Mutating a nanobody against Thalassotalea tRNA 2-thiouridine synthesizing protein B

A phenylalanine on one of the target's strands sat at the heart of this site, with aliphatic side chains for company and aspartates on a neighboring helix. The target was tRNA 2-thiouridine synthesizing protein B from Thalassotalea, and the binder was a nanobody. Nothing was measured: all structures and outcomes came from computation.

Target sequence: MTTLHLIRDSVLINNTITLALTNLAPDDVIVLLDDGCYNVNQDFIKEIQIKVPYTQCFAIEPHMRARSLPTTNLNLISYSDLLDLLFNHNNVITWQ

Starting nanobody: QVQLVESGGGLVQAGGSLRLSCAASGFTSRFYVLYWYRQAPGKEREWVAAINSLTDFTEYADSVKGRFTISRDNAKNTVYLQMNSLKPEDTAVYYCYVIANLHYWGQGTQVTVSA

Structure prediction before any mutation:
């Protein structure tokens, strides 16, 4: 069973992201949202890619745009896509 | 329940082309990530190409970049691997692998590239 990880906080604010990284399995899915989107400016993306391929890593497009963050090399998804991910996964962890 | 059926394998001369298909059924949502893997005799299974259903974002192994193209047809629930400029080193059994809420393997299709 795959786990959907919702990352809502920046590594700059607390260490919940470090805990998330230790709980990632290769088939898990990552979504960056809210202030979790700021993690794209850190080495966090490199650590994710050690554990989970880019094709399984997403960011919420409106949240990225609201923060004027770079959108290259990330899978940008809509709120509708996020809802589909939530309905498709029985195991969801929010890190905040 | 998700079922995966590969097809399109065969024997082809070096420099030739083949198109593999992975027909998928039983999905309950729009989300999946589909990988093509291959395994040559006596070697470990290796990743070849990937596509996800939400953004159509694609990735390729360095050994196939520029020669292989992964694509999907939503109407047919089918993902394709177009393989051009084939080399003897591409000879392998090719598998589709899907990640959704669970993960699934196909049974594989043989590709043989002769010199």
């Amino acid at each position: 069973m795959t786990t959907l990880h919702l990352i809502r906080d920046s590594v700059l604010i607390n260490n919940t992201i470090t805990l998330a990284l230790t709980n990632l399995a290769p088939d898990d899915v990552i979504v960056l949202l809210d202030d979790g989107c700021y993690n794209v400016n850190q080495d966090f993306i490199k650590e994710i890619q050690i554990k989970v391929p880019y094709t399984q890593c997403f960011a919420i497009e409106p949240h990225m745009r609201a923060r004027s963050l770079p959108t290259t090399n990330l899978n940008l998804i809509s709120y509708s896509d996020l809802l589909d991910l939530l309905f498709n996964h029985n195991n969801v962890i929010t890190w905040q | 329940q998700v079922q995966l059926v590969e097809s399109g394998g065969g024997l082809v001369q070096a420099g030739g082309s083949l198109r593999l298909s992975c027909a998928a059924s039983g999905f309950t949502s729009r989300f999946y990530v589909l990988y093509w893997y291959r395994q040559a005799p006596g070697k470990e299974r290796e990743w070849v190409a990937a596509i996800n259903s939400l953004t159509d974002f694609t990735e390729y192994a360095d050994s196939v970049k520029g020669r292989f193209t992964i694509s999907r047809d939503n109407a047919k629930n089918t993902v394709y691997l177009q393989m051009n400029s084939l080399k003897p080193e591409d000879t392998a059994v090719y598998y589709c692998y899907v990640i959704a809420n669970l993960h699934y393997w196909g049974q594989g299709t043989q590709v043989t590239v002769s010199a």

Numbering runs sequentially along each chain, not by an antibody scheme. The phenylalanine, target F58, met the binder's F31, N52 and L54, while CDR3 lay along the target's N-terminus and D27. Each design was made from the best so far, called the parent.

1. L54->A shortened a CDR2 leucine that rested against target F58, I77, D81 and L85. The predicted interaction with the target was greatly weakened. No reliable complex emerged, probably because a methyl group could not cover this largely hydrophobic patch.

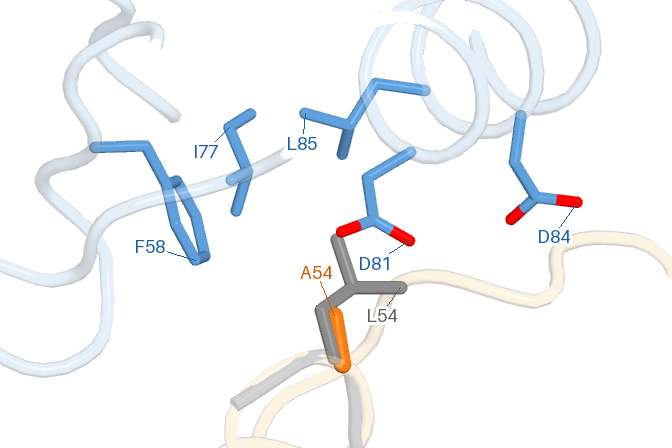
L54->A overlaid on the parent's pose near target F58, I77, D81 and L85, with the old side chain gray, the new one orange and target residues blue. In every panel, a dashed line is a polar contact in that particular model; the discussion ignores those that don't recur across predictions.

2. S29->T, F57->Y and A100->Q came together. In CDR1, S29 had hydrogen-bonded to target N88; in CDR2, F57 had touched target T55 and N75; in CDR3, A100 had made a backbone hydrogen bond to target T2. Predicted binding surpassed that of the parent, and all three were carried forward. The old contacts survived, while T29 also reached target F87 and Y57 reached target Y54. Broader packing may have helped, though no single mutation could be credited.

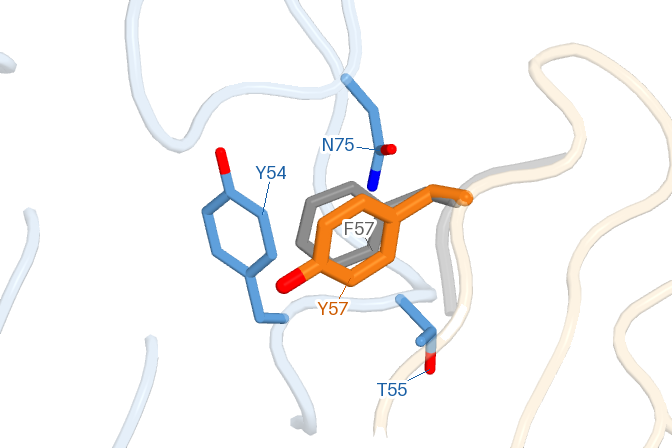
F57->Y beside target Y54, T55 and N75.

3. L54->F enlarged the leucine over target F58, Y57->N removed the ring beside target Y54, and Y97->F deleted a CDR3 hydroxyl bonded to target D27. The complex was predicted to hold far less tightly than the parent's. Its geometry was uncertain; crowding, lost packing or the missing hydrogen bond could each have been responsible.

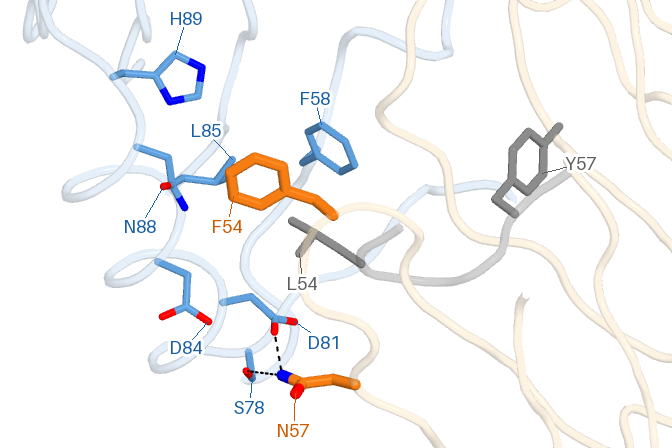
L54->F and Y57->N, with target residues including F58, D81, D84 and L85.

4. H103->N replaced a CDR3 histidine that lay against target D27 and hydrogen-bonded to it. Predicted affinity fell steeply relative to the parent, and the binder could not be placed with confidence. Asparagine can also donate hydrogen bonds, so the imidazole's reach or shape may have mattered.

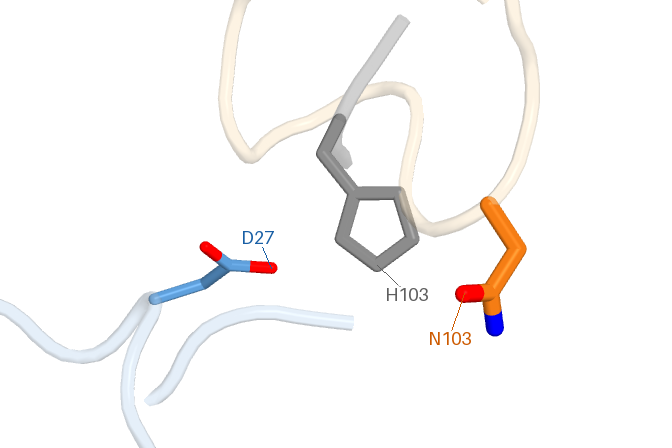
H103->N superposed on the parent's pose next to target D27.

5. I99->L moved the branch point of a CDR3 side chain touching target D27 and Q56. The modelled interaction was much weakened, with no dependable binding mode. Since size and hydrophobicity hardly changed, I suspect isoleucine's beta-branched shape suited the space or steadied the loop.

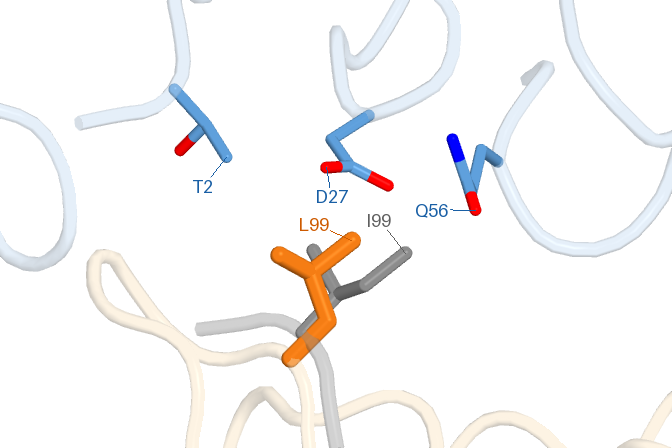
I99->L among target T2, D27 and Q56.

6. T29->S and R30->S in CDR1 accompanied I99->L. T29 had contacted target F87 and N88, R30 had formed salt bridges with target D81 and D84, and I99 had touched target D27 and Q56. Computed binding trailed the parent's by a wide margin, and the pose was unresolved. I99->L had done as much alone, so the cost of losing the arginine remained unknown.

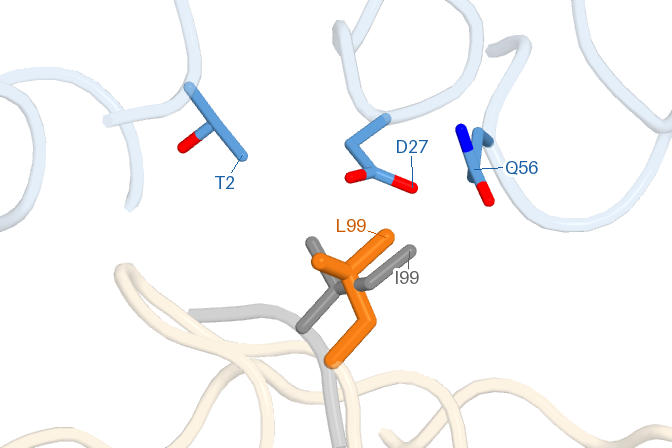
I99->L with target T2, D27 and Q56 around it.

7. Y35->F took the hydroxyl from a tyrosine that leaned on target P53 and hydrogen-bonded to target T55 and Q56. This variant was expected to bind far less tightly than the parent. No convincing complex formed even though the ring remained, which suggested that the hydroxyl anchored the binder to this polar loop.

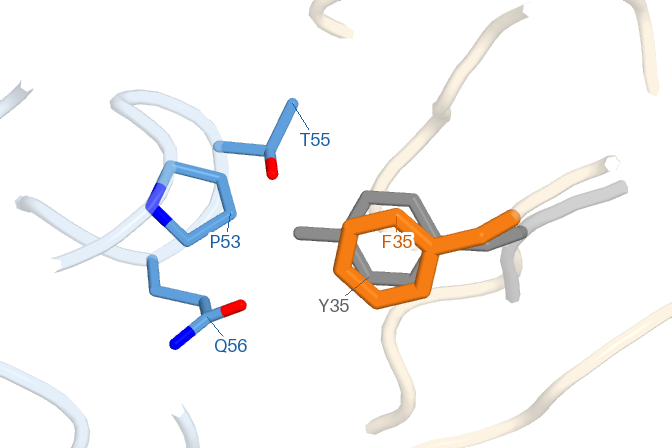
Y35->F facing target P53, T55 and Q56.

8. T29->H, Y35->D and L54->I altered the residues against target F87 and N88, the P53 to Q56 loop, and the F58 patch, respectively. Predicted affinity dropped sharply, leaving no trustworthy pose. Aspartate lacks tyrosine's reach, which might have sufficed, but the three effects could not be separated.

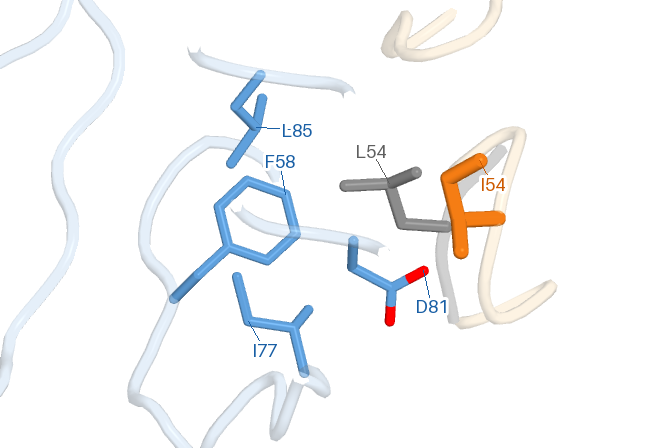
L54->I laid onto the parent's pose by target F58, I77, D81 and L85.

9. T28->E put a negative charge at a CDR1 position with no persistent target contact. The predicted interaction was strengthened, and this design became the parent. E28 made no lasting contact either. Elsewhere, binder V33 gained contact with target T55, while binder Y35 lost its hydrogen bond to that residue and kept the one to Q56. These shifts did not clearly explain the gain.

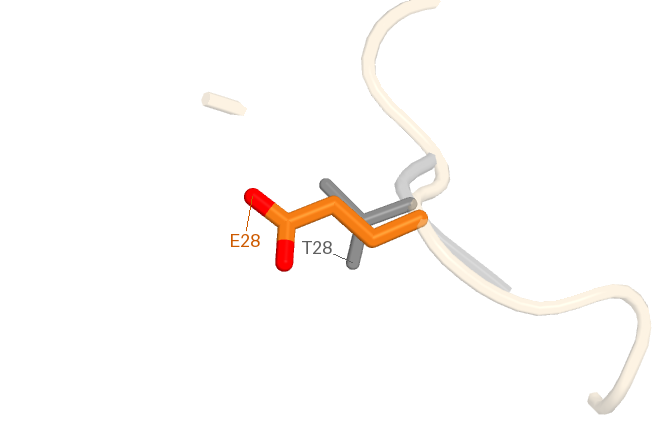
T28->E, with no target residue near enough to draw.

10. F31->L shrank a CDR1 ring nestled among target V29, F58, L85 and H89. With it came Y35->K, at the hydrogen bond to target Q56, and L102->F, at the CDR3 contact with target M1. Modelled binding fell well short of the parent's, without a settled pose. A poorly filled hydrophobic patch was plausible, but so was losing the tyrosine.

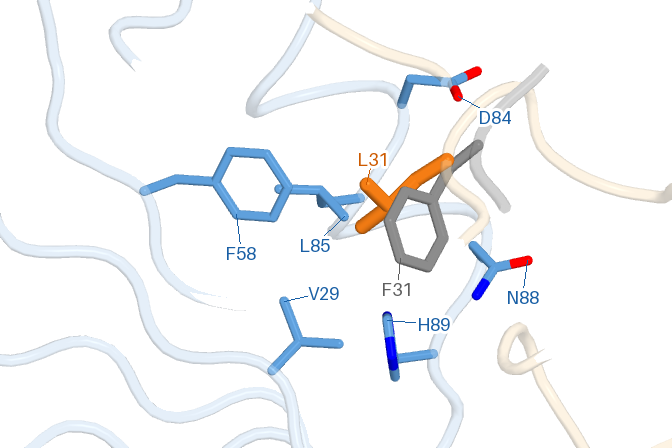
F31->L overlaid on the parent's pose amid target V29, F58, L85 and H89.

11. V33->A, Y35->H and Y57->L all trimmed residues facing one target loop. V33 had touched target T55 and Q56, Y35 had bonded to Q56, and Y57 had covered Y54, T55 and N75. The complex was predicted to be much looser than the parent's. The binder found no clear placement, perhaps because too much of its grip on that loop went at once.

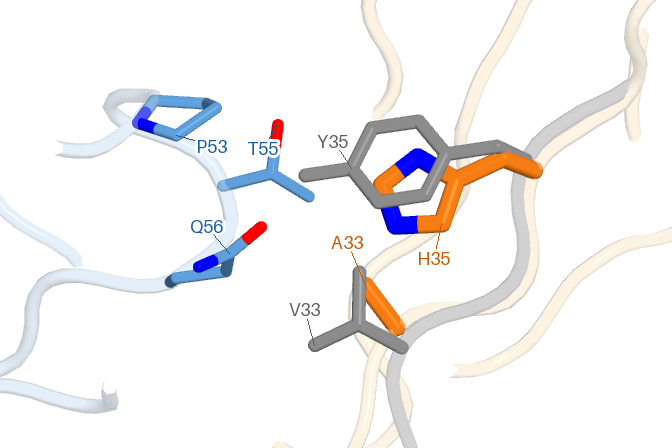
Y35->H and V33->A superposed on the parent's pose near target P53, T55 and Q56.

12. H103->N was tried again, now alongside E28, with the histidine still hydrogen-bonded to target D27. Computed affinity decreased greatly relative to the parent. Again no reliable complex appeared, supporting the idea that an amide could not stand in for this imidazole.

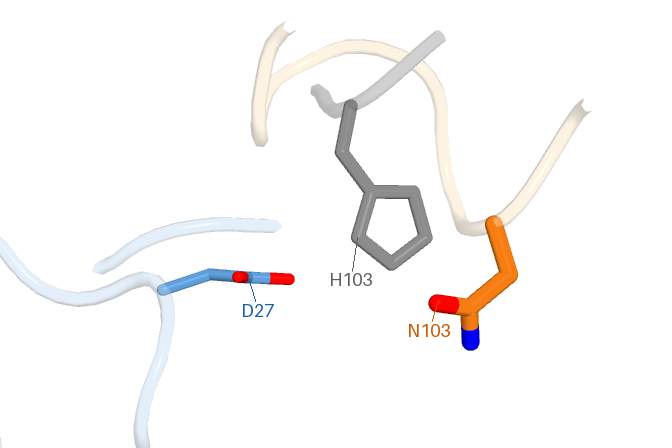
H103->N laid onto the parent's pose beside target D27.

13. V33->Y and Y97->W added bulk where the binder had met target T55 and Q56, and target D27, respectively. Q100->D changed the residue whose backbone bonded to target T2. The predicted interaction was severely weakened. The binder adopted a different pose, with Y33 against target H63, W97 against target L86 and D100 salt-bridged to target R8. The larger rings may not have fitted the original interface, and the new contacts apparently did not compensate.

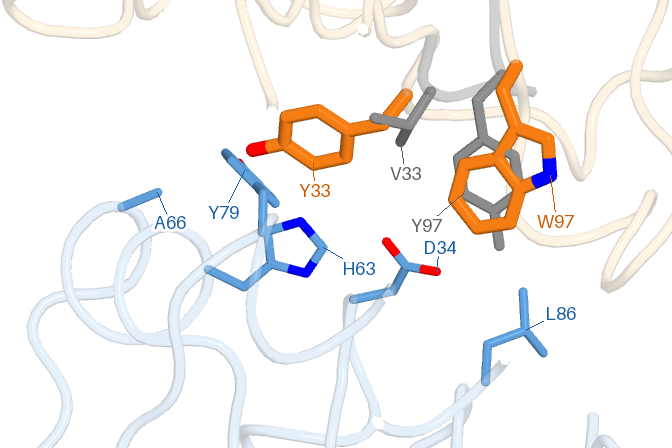
V33->Y and Y97->W, with the old binder laid onto the new pose, near target D34, H63, A66, Y79 and L86.

14. T29->S and Y57->F restored the starting residues facing target N88 and the target's Y54, T55 and N75, while H103->V removed a hydrogen bond to target D27. Predicted binding lagged far behind the parent's, and the pose was indeterminate. Serine and phenylalanine had been compatible with the starting complex, so the lost histidine was the likeliest cause.

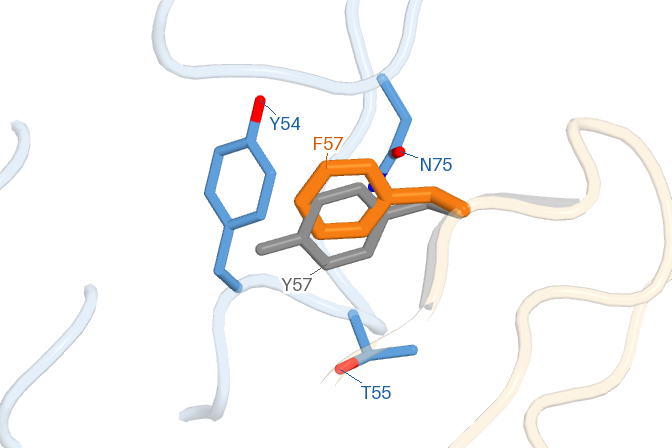
Y57->F overlaid on the parent's pose by target Y54, T55 and N75.

15. T29->Q lengthened the residue that touched target F87 and hydrogen-bonded to target N88. The variant was expected to bind much less tightly than the parent, and no credible arrangement emerged. Serine and threonine had each bonded to N88, so a short hydroxyl side chain probably fitted this helix better than a long, flexible amide.

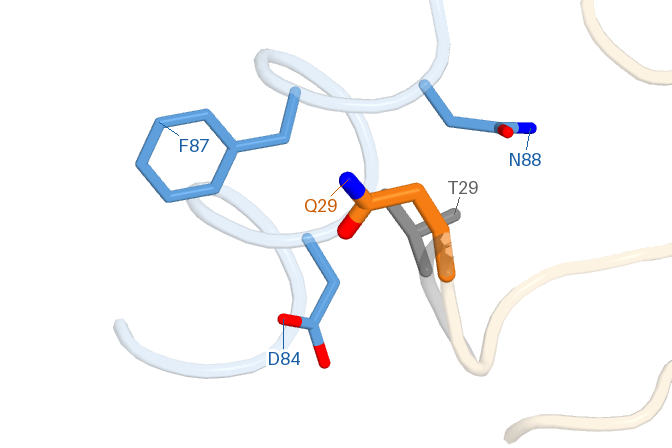
T29->Q next to target D84, F87 and N88.

16. V33->Q exchanged the valine against target T55 and Q56 for a longer, polar residue. Predicted affinity declined steeply, with no well-defined complex. Despite its polar neighbors, this position seemed to need valine's compact shape, consistent with the designs that had carried alanine or tyrosine there.

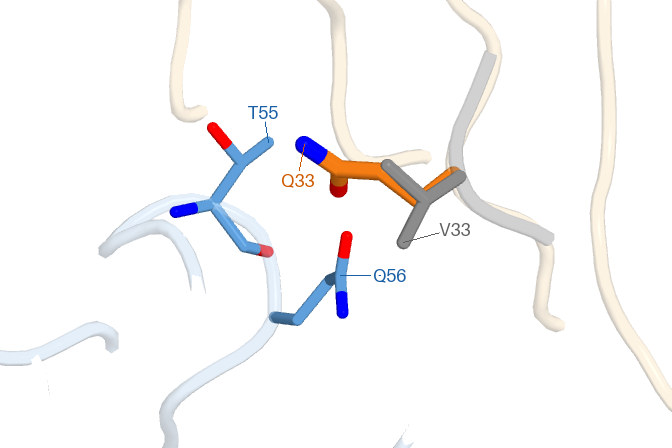
V33->Q superposed on the parent's pose against target T55 and Q56.

17. I51->L changed a CDR2 residue that only grazed target T55. The modelled interaction was greatly weakened. L51 had no consistent target contact, and binder Y35 regained its hydrogen bond to target T55. The contacts did not account for the loss; isoleucine may have supported the shape of CDR2.

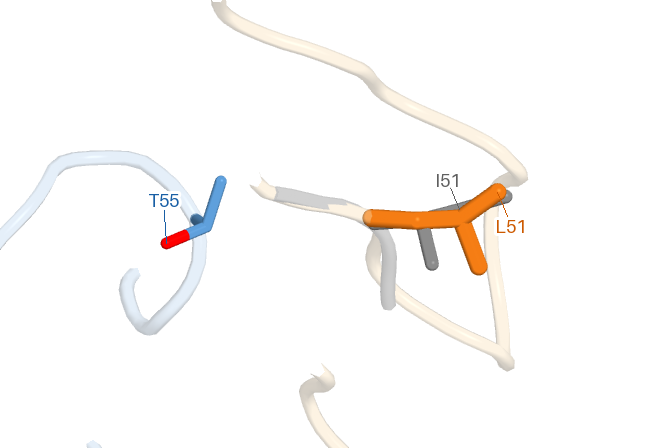
I51->L near target T55.

18. T29->V removed the hydroxyl bonded to target N88, R30->L removed the charge paired with target D81, and Y57->S removed the ring against target Y54, T55 and N75. Computed binding trailed the parent's badly, and the binder's position was uncertain. Any of these losses could have contributed.

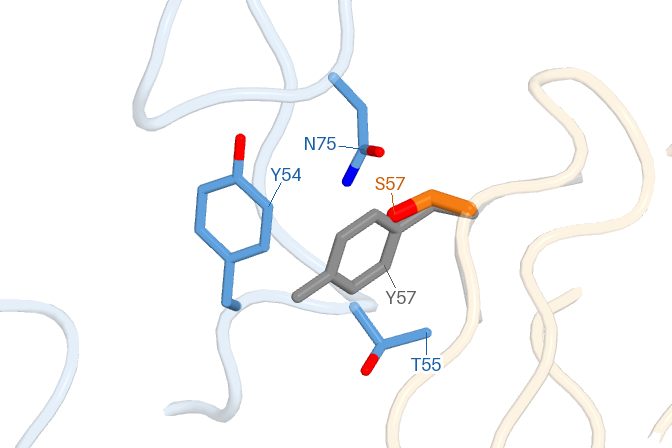
Y57->S laid onto the parent's pose beside target Y54, T55 and N75.

19. I99->H placed an imidazole where isoleucine had rested against target D27. The complex was predicted to hold far less tightly than the parent's, with no dependable pose. Histidine might have paired with the aspartate, but as with leucine, losing the beta-branched shape seemed to matter more.

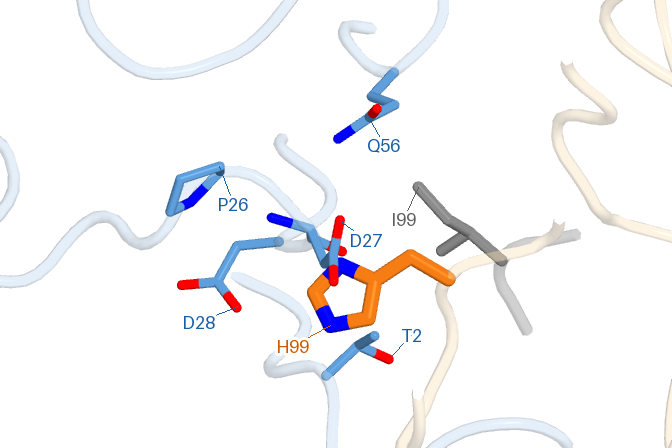
I99->H overlaid on the parent's pose among target T2, P26, D27, D28 and Q56.

The best overall was design 9, carrying T28->E, S29->T, F57->Y and A100->Q. It was predicted to bind far better than the starting nanobody, although confidence in its interface was only moderate.

Final nanobody: QVQLVESGGGLVQAGGSLRLSCAASGFETRFYVLYWYRQAPGKEREWVAAINSLTDYTEYADSVKGRFTISRDNAKNTVYLQMNSLKPEDTAVYYCYVIQNLHYWGQGTQVTVSA

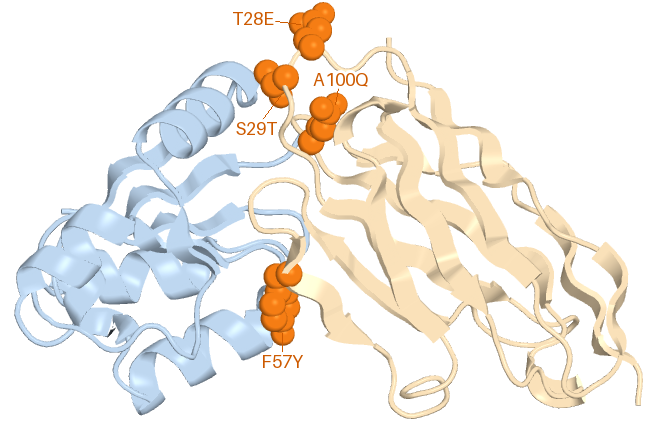
The whole final complex, with the target pale blue, the binder pale orange and side chains that differ from the start as orange spheres.

For this target, the predictions favored hydrophobic cover over F58 and L85, supplied by the binder's L54 and F31, with polar partners around it. The target's Y54 to Q56 loop suited a compact valine at binder position 33, a tyrosine hydroxyl at 35 and an aromatic ring at 57. Target D27 suited hydrogen bonds from binder H103 and Y97, with I99 alongside. The target helix took a short hydroxyl side chain at binder position 29 against N88, and an arginine at 30 against D81. The backbone of binder residues 100 and 101 held target T2. The evidence for F31, R30, Y57 and Y97 was less direct, since those positions were changed only in combinations.

The predictions argued against shrinking L54, lengthening residues 29 or 33, removing the Y35 hydroxyl or replacing H103. Even swapping isoleucine for leucine was costly at 51 and 99. What they favored was keeping that close fit intact, with modest changes at its rim, such as the glutamate at 28.